# Designing a nanobody against a receiver box response regulator

The target is a receiver box response regulator from Natrialbaceae.

Target sequence: MQVLVAEDDEHINEMLVYRLETAGYDVISFQNGDECWEYLKDTDEPPDALLLDVMMPGMDGFDVLRRLREYDFDPEPAVIIVSGRGLEQDVLTGFDLGVDDYVTKPFSPSEVVARLRRILQ

Starting nanobody, numbered sequentially along its chain: QVQLVESGGGLVQPGGSLRLSCAASGFTFSKKAMNWVRQPPGKGLEWVSAIARRGITTYYADSVEGRFTIIRDNDKKMVYLQMTSLKTEDTAVYYCARVIVENYYSGRVRFDPEGQGTQVTVSS

Co-folded model of the target and the binder:
């Protein structure tokens, strides 16, 4: 299974990639929302899941998610938002845009992997 | 044309239980998150619970967490709210709704209840 990670903080990005690869996923990562979207738009094999940060250079994670869902991939990738924005309205915004889960920072990497397994099972 | 039809409300004593149902039609139900909102007497709408499109991830207002459970059935286009340990403060008209985000940065959202709602009255 392939997982896409989009996270602009290099240390968080590398930590997520490491933990997901150790869990047995193939990982592709970006630190920029525009590059993430260009990859998704052009790929023949969309990922099975995305971990998206909201706050990124270029498109933010909500913009990436909105475009992803409007693009109507088949099968549709699962999406987990990972964000420092944890207010009720932020979570509801993610749900409206079509996330499968919303995880607030700070987070445990093992919890993120567990949530991903529940969604992809 | 979107329709949301709520049912299952009634009169219960404090500590009691009810299960609310919502039948949905007129949109691609499996692609939309669903919510329960409620309107207490003399007050505006308040959010109660949300469920993500796949039905796995749920989110609850602090006032109901641990007492209420939201469930959906995408094949039947149904949303449910299982309520337990009901309190007088839970008295309200309950609606299922989709959320409309008016401004992502200001956090301005509104709920779009389409149905008549179902009355829940908790009184001793």
């Amino acid at each position: 299974m392939q997982v896409l990670v989009a996270e602009d903080d290099e240390h968080i990005n590398e930590m997520l990639v490491y933990r997901l690869e150790t869990a047995g996923y193939d990982v592709i990562s970006f630190q920029n929302g525009d590059e993430c979207w260009e990859y998704l738009k052009d790929t023949d094999e969309p990922p099975d899941a995305l971990l998206l940060d909201v706050m990124m250079p270029g498109m933010d994670g909500f913009d990436v998610l909105r475009r992803l869902r409007e693009y109507d991939f088949d099968p549709e990738p699962a999406v987990i938002i990972v964000s420092g924005r944890g207010l009720e309205q932020d979570v509801l915004t993610g749900f409206d845009l079509g996330v499968d889960d919303y995880v607030t920072k700070p987070f445990s990497p093992s919890e993120v992997v567990a949530r991903l397994r529940r969604i992809l099972q | 044309q979107v329709q949301l039809v709520e049912s299952g409300g009634g009169l219960v004593q404090p500590g009691g239980s009810l299960r609310l149902s919502c039948a949905a039609s007129g949109f691609t139900f499996s692609k939309k998150a669903m919510n329960w909102v409620r309107q207490p007497p003399g007050k505006g709408l308040e959010w109660v619970s949300a469920i993500a499109r796949r039905g796995i991830t749920t989110y609850y207002a602090d006032s109901v967490e641990g007492r209420f459970t939201i469930i959906r059935d995408n094949d039947k286009k149904m949303v449910y709210l299982q309520m337990t340990s009901l309190k007088t403060e839970d008295t309200a008209v309950y609606y299922c709704a989709r959320v409309i985000v008016e401004n992502y940065y200001s956090g301005r959202v509104r709920f779009d209840p389409e149905g008549q709602g179902t009355q829940v009255t908790v009184s001793s």

All structures and effects on binding described here are computed predictions, not laboratory measurements.

## Step 1: Position 59

Problem: Is tryptophan in place of the binder's Tyr59 an upgrade?

Solution: No, a predicted downgrade. Tyrosine lies against Glu88, Val91 and Phe95 on a target helix, and tryptophan keeps only the Val91 contact. The larger ring probably fits this surface poorly. New bonds elsewhere, from binder Arg53 to target Asp100 and from binder Tyr104 to target Asp96, do not compensate. The starting design remains the current lead.

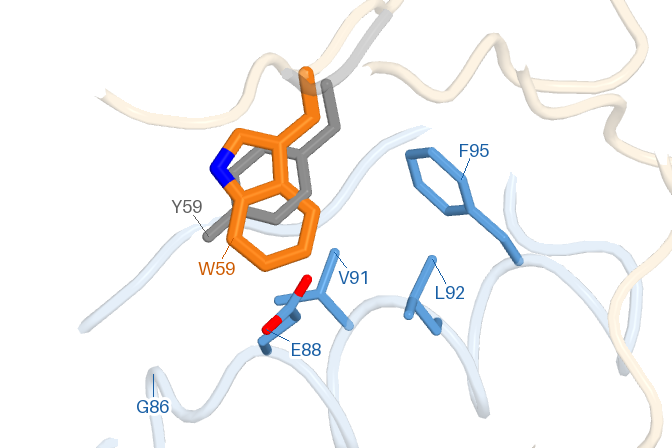
Tryptophan (orange) in place of binder Tyr59 (gray), with target Glu88, Val91, Leu92 and Phe95 in blue. Each close-up shows one of several predicted models, with close polar atoms joined by dashes; some don't hold up in repeat predictions, and the text doesn't count them.

## Step 2: Position 104

Problem: Is it true that tryptophan in place of the binder's Tyr104 would leave binding unaffected?

Solution: Yes, predicted binding is essentially unaffected. Both rings rest on the target's Leu97, while tryptophan trades target Thr93 for Arg66. This site seems to have room for a larger ring without rewarding it, and the current lead keeps tyrosine.

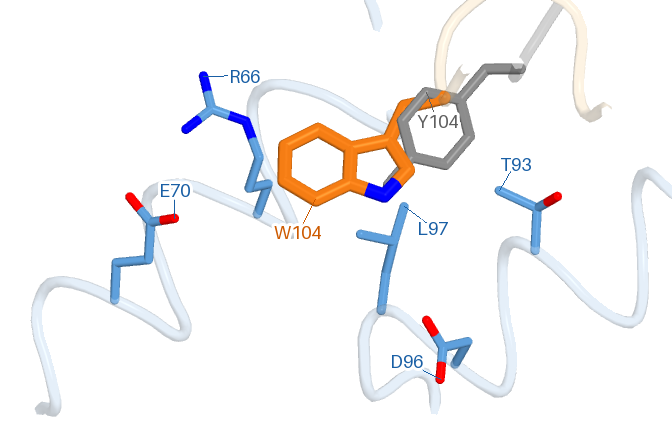
Tryptophan in place of binder Tyr104, with target Arg66, Thr93 and Leu97.

## Step 3: Position 50

Problem: Would tyrosine in place of the binder's Ala50 make it bind any differently from the current lead?

Solution: Yes, it is predicted to bind far more weakly. Alanine's methyl group sits against the target's Phe95, whereas the tyrosine variant cannot be placed on the target with confidence. The likely reason is that a space suited to a methyl group cannot take an aromatic ring. Alanine stays.

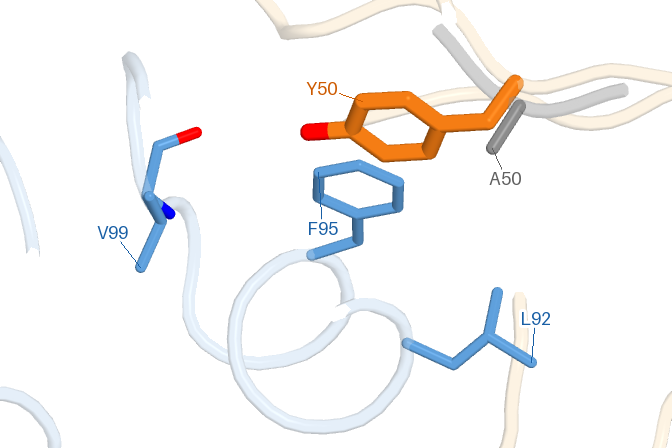
Tyrosine in place of binder Ala50, with target Leu92, Phe95 and Val99.

## Step 4: Position 99

Problem: Is alanine in place of the binder's Val99 harmful or helpful?

Solution: Helpful, according to the prediction. Either side chain touches Asp96 on the target helix, so the change shows up elsewhere: binder Val109 gains a backbone hydrogen bond to target Gln89 and settles against target Leu92. Trimming the branched valine may let the binder's long loop sit closer to the helix. This variant becomes the current lead.

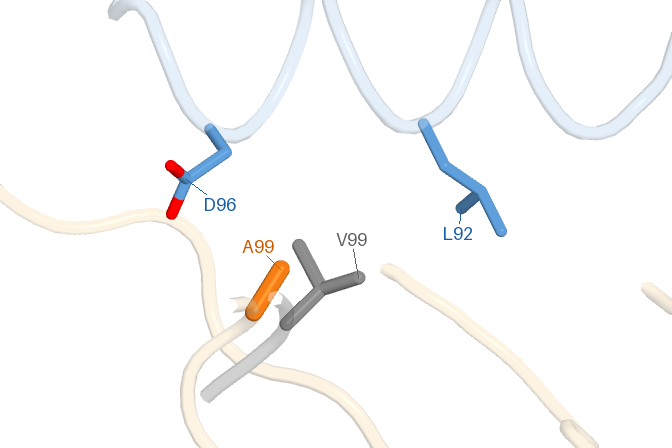
Alanine in place of binder Val99, with target Leu92 and Asp96.

## Step 5: Position 53

Problem: Is tryptophan in place of the binder's Arg53 an upgrade?

Solution: Yes, a predicted upgrade. Arginine forms a salt bridge with the target's Glu76 and touches its Gly98, but also brings a positive charge close to its Arg69. Tryptophan lies against these same residues and hydrogen-bonds to the Gly98 backbone. A broad, neutral ring plausibly gains more from packing and reduced repulsion than it loses with the salt bridge.

Elsewhere, binder Lys32 gains a salt bridge with target Asp96. Binder Arg54 adds a hydrogen bond to the backbone of target Pro77, although it now sits near target Arg69 itself. The replacement joins Ala99 in the current lead.

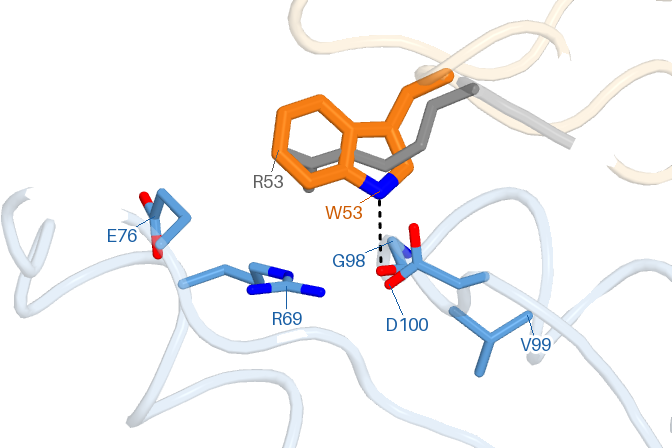
Tryptophan in place of binder Arg53, with target Arg69, Glu76 and Gly98.

## Step 6: Position 52

Problem: Is it true that lysine in place of the binder's Ala52 would leave binding unaffected?

Solution: No, binding is expected to drop sharply. Alanine nestles against the target's Phe95, and with lysine no reliable arrangement of the complex emerges. A long, charged side chain probably finds neither room nor enough water beside that hydrophobic ring. The current lead keeps alanine.

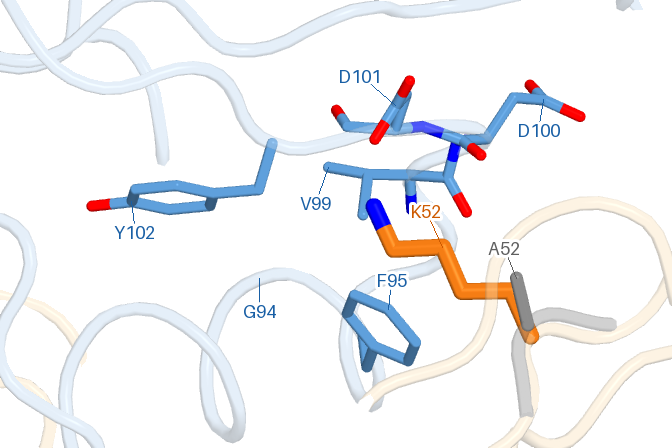
Lysine in place of binder Ala52, laid onto the earlier design's pose, with target Phe95, Asp100 and Asp101.

## Step 7: Position 54

Problem: Would asparagine in place of the binder's Arg54 make it bind any differently from the current lead?

Solution: Yes, much more weakly in the model. Arginine forms a salt bridge with the target's Asp100 and hydrogen-bonds to the target's loop backbone at Glu76 and Pro77. Asparagine can hydrogen-bond to Asp100, but gives up the charge pairing and the bonds to that loop.

Some neighbouring packing is gained, while binder Ile56 loses target Ile119 and binder Tyr59 loses target Leu92. Arginine's reach and charge appear to outweigh its closeness to target Arg69, and it stays.

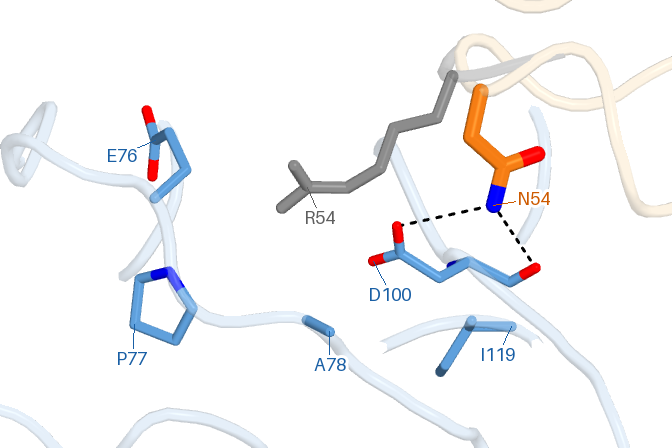
Asparagine in place of binder Arg54, with target Glu76, Pro77 and Asp100.

## Step 8: Position 35

Problem: Is glutamate in place of the binder's Asn35 harmful or helpful?

Solution: Very harmful, as predicted binding goes. Asparagine only grazes the target's Leu92, and glutamate finds no lasting partner on the target. The losses occur elsewhere: binder Lys32's salt bridge with target Asp96, binder Val109's backbone bond to target Gln89, and binder Phe111's packing against target Leu92. A negative charge near a hydrophobic patch may unsettle the surrounding loops. Asparagine is retained.

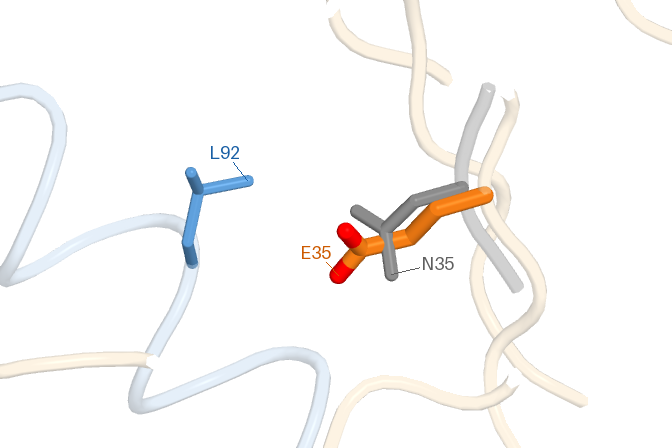
Glutamate in place of binder Asn35, with target Leu92.

## Step 9: Position 51

Problem: Is leucine in place of the binder's Ile51 an upgrade?

Solution: No, the prediction makes it more of a sidegrade. Each side chain has only marginal contact with the target's Phe95, so exchanging these similar hydrophobic residues probably changes little at the interface. The current lead is unchanged.

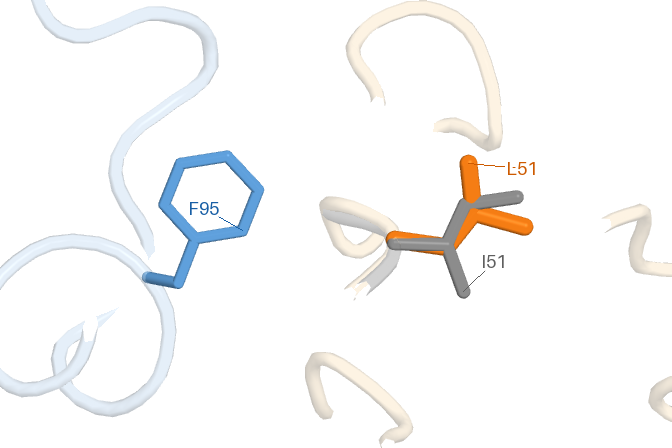
Leucine in place of binder Ile51, with target Phe95.

## Step 10: Position 33

Problem: Is it true that serine in place of the binder's Ala33 would leave binding unaffected?

Solution: No, computed binding falls steeply. Alanine rests on the target's Phe95, and serine keeps that contact while adding a hydrogen bond to the Phe95 backbone. The contacts do not explain the loss. One possibility is that taking the hydroxyl out of water costs more than the new bond returns. Alanine stays.

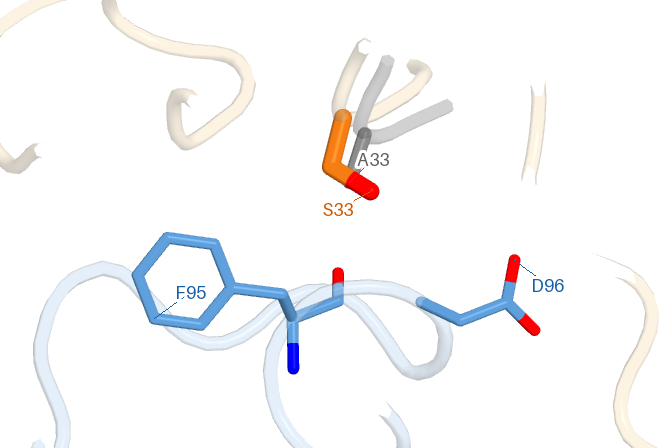
Serine in place of binder Ala33, with target Phe95 and Asp96.

## Step 11: Position 104

Problem: Would phenylalanine in place of the binder's Tyr104 make it bind any differently from the current lead?

Solution: Yes, it is expected to bind far more weakly. Phenylalanine keeps tyrosine's contact with target Leu97 and also reaches target Phe62, while binder Trp53 gains a hydrogen bond to target Asp100. None of this accounts for the drop. Tryptophan is tolerated in step 2, albeit in an earlier design, so the site may prefer a ring bearing a polar group. Tyrosine is kept.

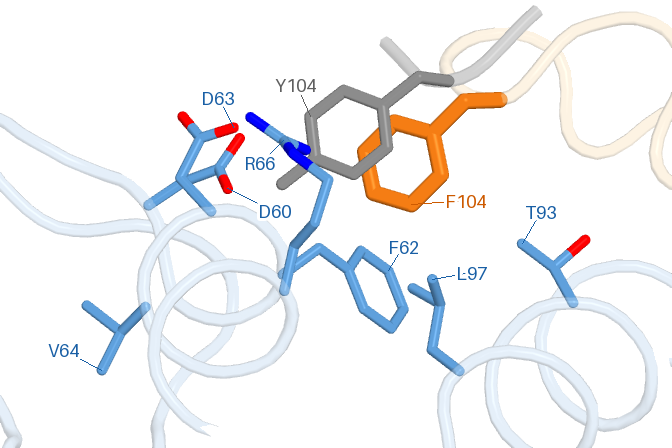
Phenylalanine in place of binder Tyr104, with target Phe62, Thr93 and Leu97.

## Step 12: Position 109

Problem: Is glutamate in place of the binder's Val109 harmful or helpful?

Solution: Severely harmful, the model suggests. Valine covers the target's Leu92 and Thr93 while its backbone hydrogen-bonds to target Gln89. With glutamate, the binder's placement becomes uncertain. A carboxylate is probably a poor partner for the nonpolar patch on this already acidic helix. The current lead keeps valine.

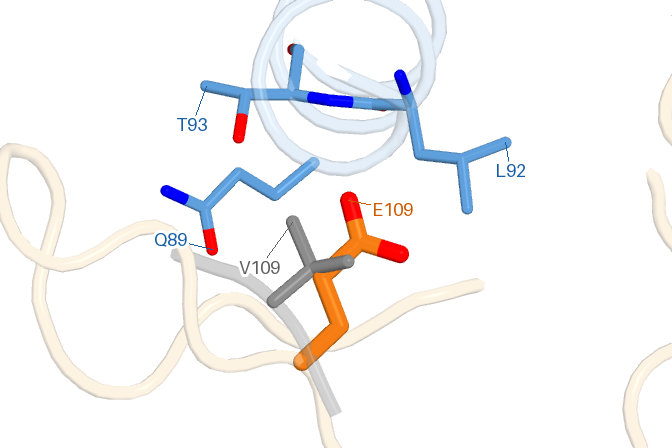
Glutamate in place of binder Val109, with target Gln89, Leu92 and Thr93.

## Step 13: Position 106

Problem: Is asparagine in place of the binder's Ser106 an upgrade?

Solution: No, a predicted sidegrade. Serine just brushes the target's Asp90, and asparagine makes similarly faint contact with target Arg85 and Asp90. The salt bridge from binder Lys32 to target Asp96 disappears at little apparent cost, which suggests that it is dispensable. Serine stays.

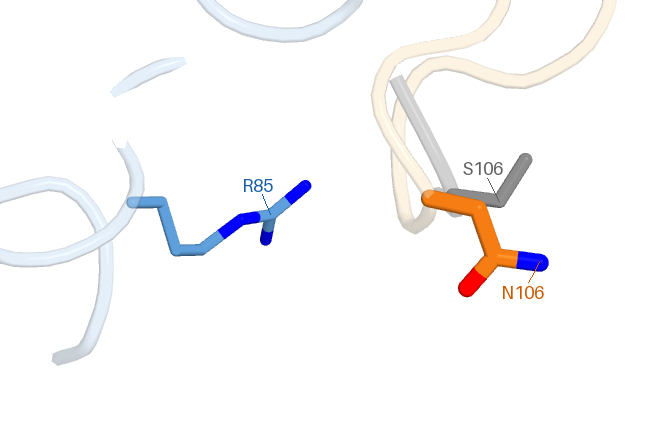
Asparagine in place of binder Ser106, with target Arg85.

## Step 14: Position 108

Problem: Is it true that threonine in place of the binder's Arg108 would leave binding unaffected?

Solution: Yes, modelled binding is essentially the same. Both residues only skim the target's Gln89 and Thr93, so arginine's length and charge seem to contribute little here. The replacement is not carried forward.

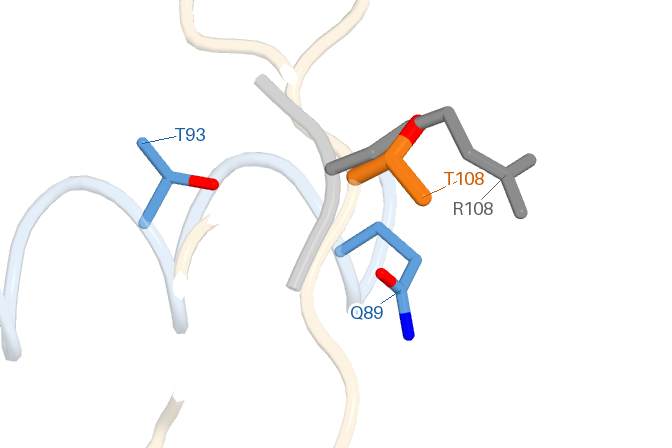
Threonine in place of binder Arg108, with target Gln89 and Thr93.

## Step 15: Position 107

Problem: Would serine in place of the binder's Gly107 make it bind any differently from the current lead?

Solution: Yes, it is predicted to bind more strongly. Glycine hardly reaches the target's Gln89, Asp90 and Thr93. Serine fits against target Gln89 and Asp90 and hydrogen-bonds to target Arg85 and Asp90.

Binder Val101 and Tyr104 also gain contact with target Thr93, and that tyrosine hydrogen-bonds to target Asp96. A small hydroxyl side chain, able to donate and accept hydrogen bonds, seems to suit this mix of charges and may steady the whole loop. Serine enters the current lead.

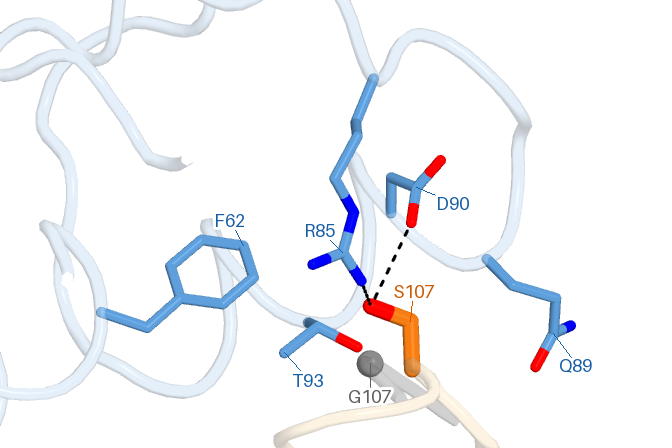
Serine in place of binder Gly107, with target Arg85, Gln89, Asp90 and Thr93.

## Step 16: Position 57

Problem: Is isoleucine in place of the binder's Thr57 harmful or helpful?

Solution: Very harmful, by the prediction. Threonine hydrogen-bonds to the backbone of target Asp100 and touches target Asp101. Isoleucine spreads over the target's Asp100, Asp101, Arg118 and Ile119 but lacks that bond, and binder Tyr59 loses contact with target Leu92. Wider packing apparently cannot replace a well-placed hydrogen bond among charged residues. Threonine stays.

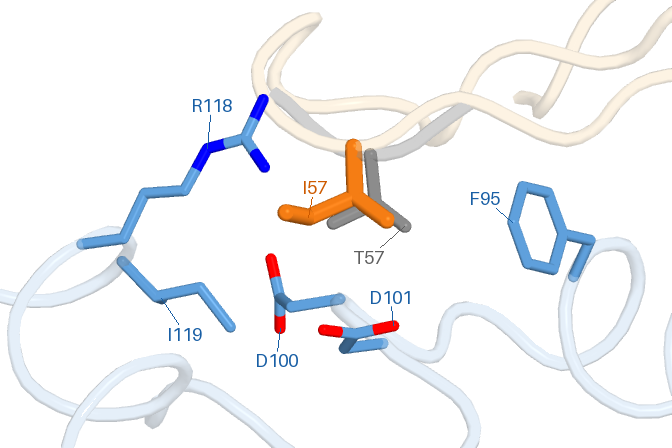
Isoleucine in place of binder Thr57, with target Asp100, Asp101, Arg118 and Ile119.

## The resulting design

The best design carries tryptophan in place of Arg53, alanine in place of Val99 and serine in place of Gly107. It is predicted to bind far better than the starting nanobody, and its interface is modelled with confidence.

Final sequence: QVQLVESGGGLVQPGGSLRLSCAASGFTFSKKAMNWVRQPPGKGLEWVSAIAWRGITTYYADSVEGRFTIIRDNDKKMVYLQMTSLKTEDTAVYYCARAIVENYYSSRVRFDPEGQGTQVTVSS

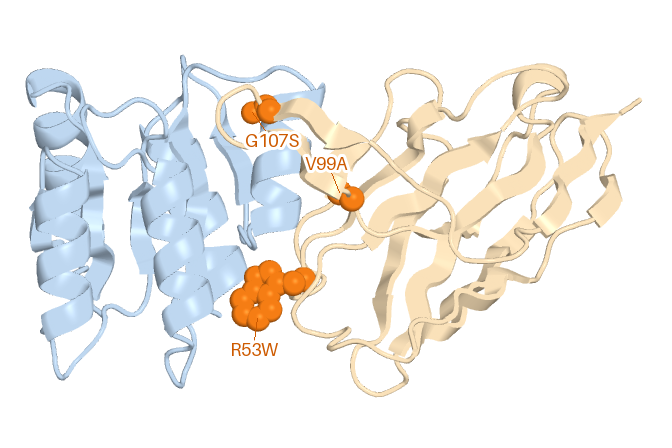
The whole final complex, with the target pale blue, the binder pale orange and the side chains that differ from the start as orange spheres.

## What this target wants from a binder

The predictions favor a close fit to the target helix from Glu88 to Leu97. Around target Phe95, they favor small, nonpolar side chains at binder positions 33, 50 and 52, and tyrosine over tryptophan at 59. Binder Trp47, Val109 and Phe111 give target Leu92 a hydrophobic cover, though only Val109 is tested by replacement.

In the binder's long loop, the predictions favor a small alanine at 99, a hydrogen-bonding serine at 107, and an aromatic ring with a polar group, such as tyrosine, at 104.

Around the target's Glu76 and Asp100, they favor a broad, neutral tryptophan at binder position 53, a long, positive arginine at 54 and a hydrogen-bonding threonine at 57. Binder positions 51, 106 and 108 appear indifferent to the replacements tried.

The changes to avoid in the binder, on these predictions, are bulk at 50 or 59, lysine at 52, serine at 33, glutamate at 35 or 109, a short neutral residue at 54, and a purely nonpolar substitute at 57 or 104.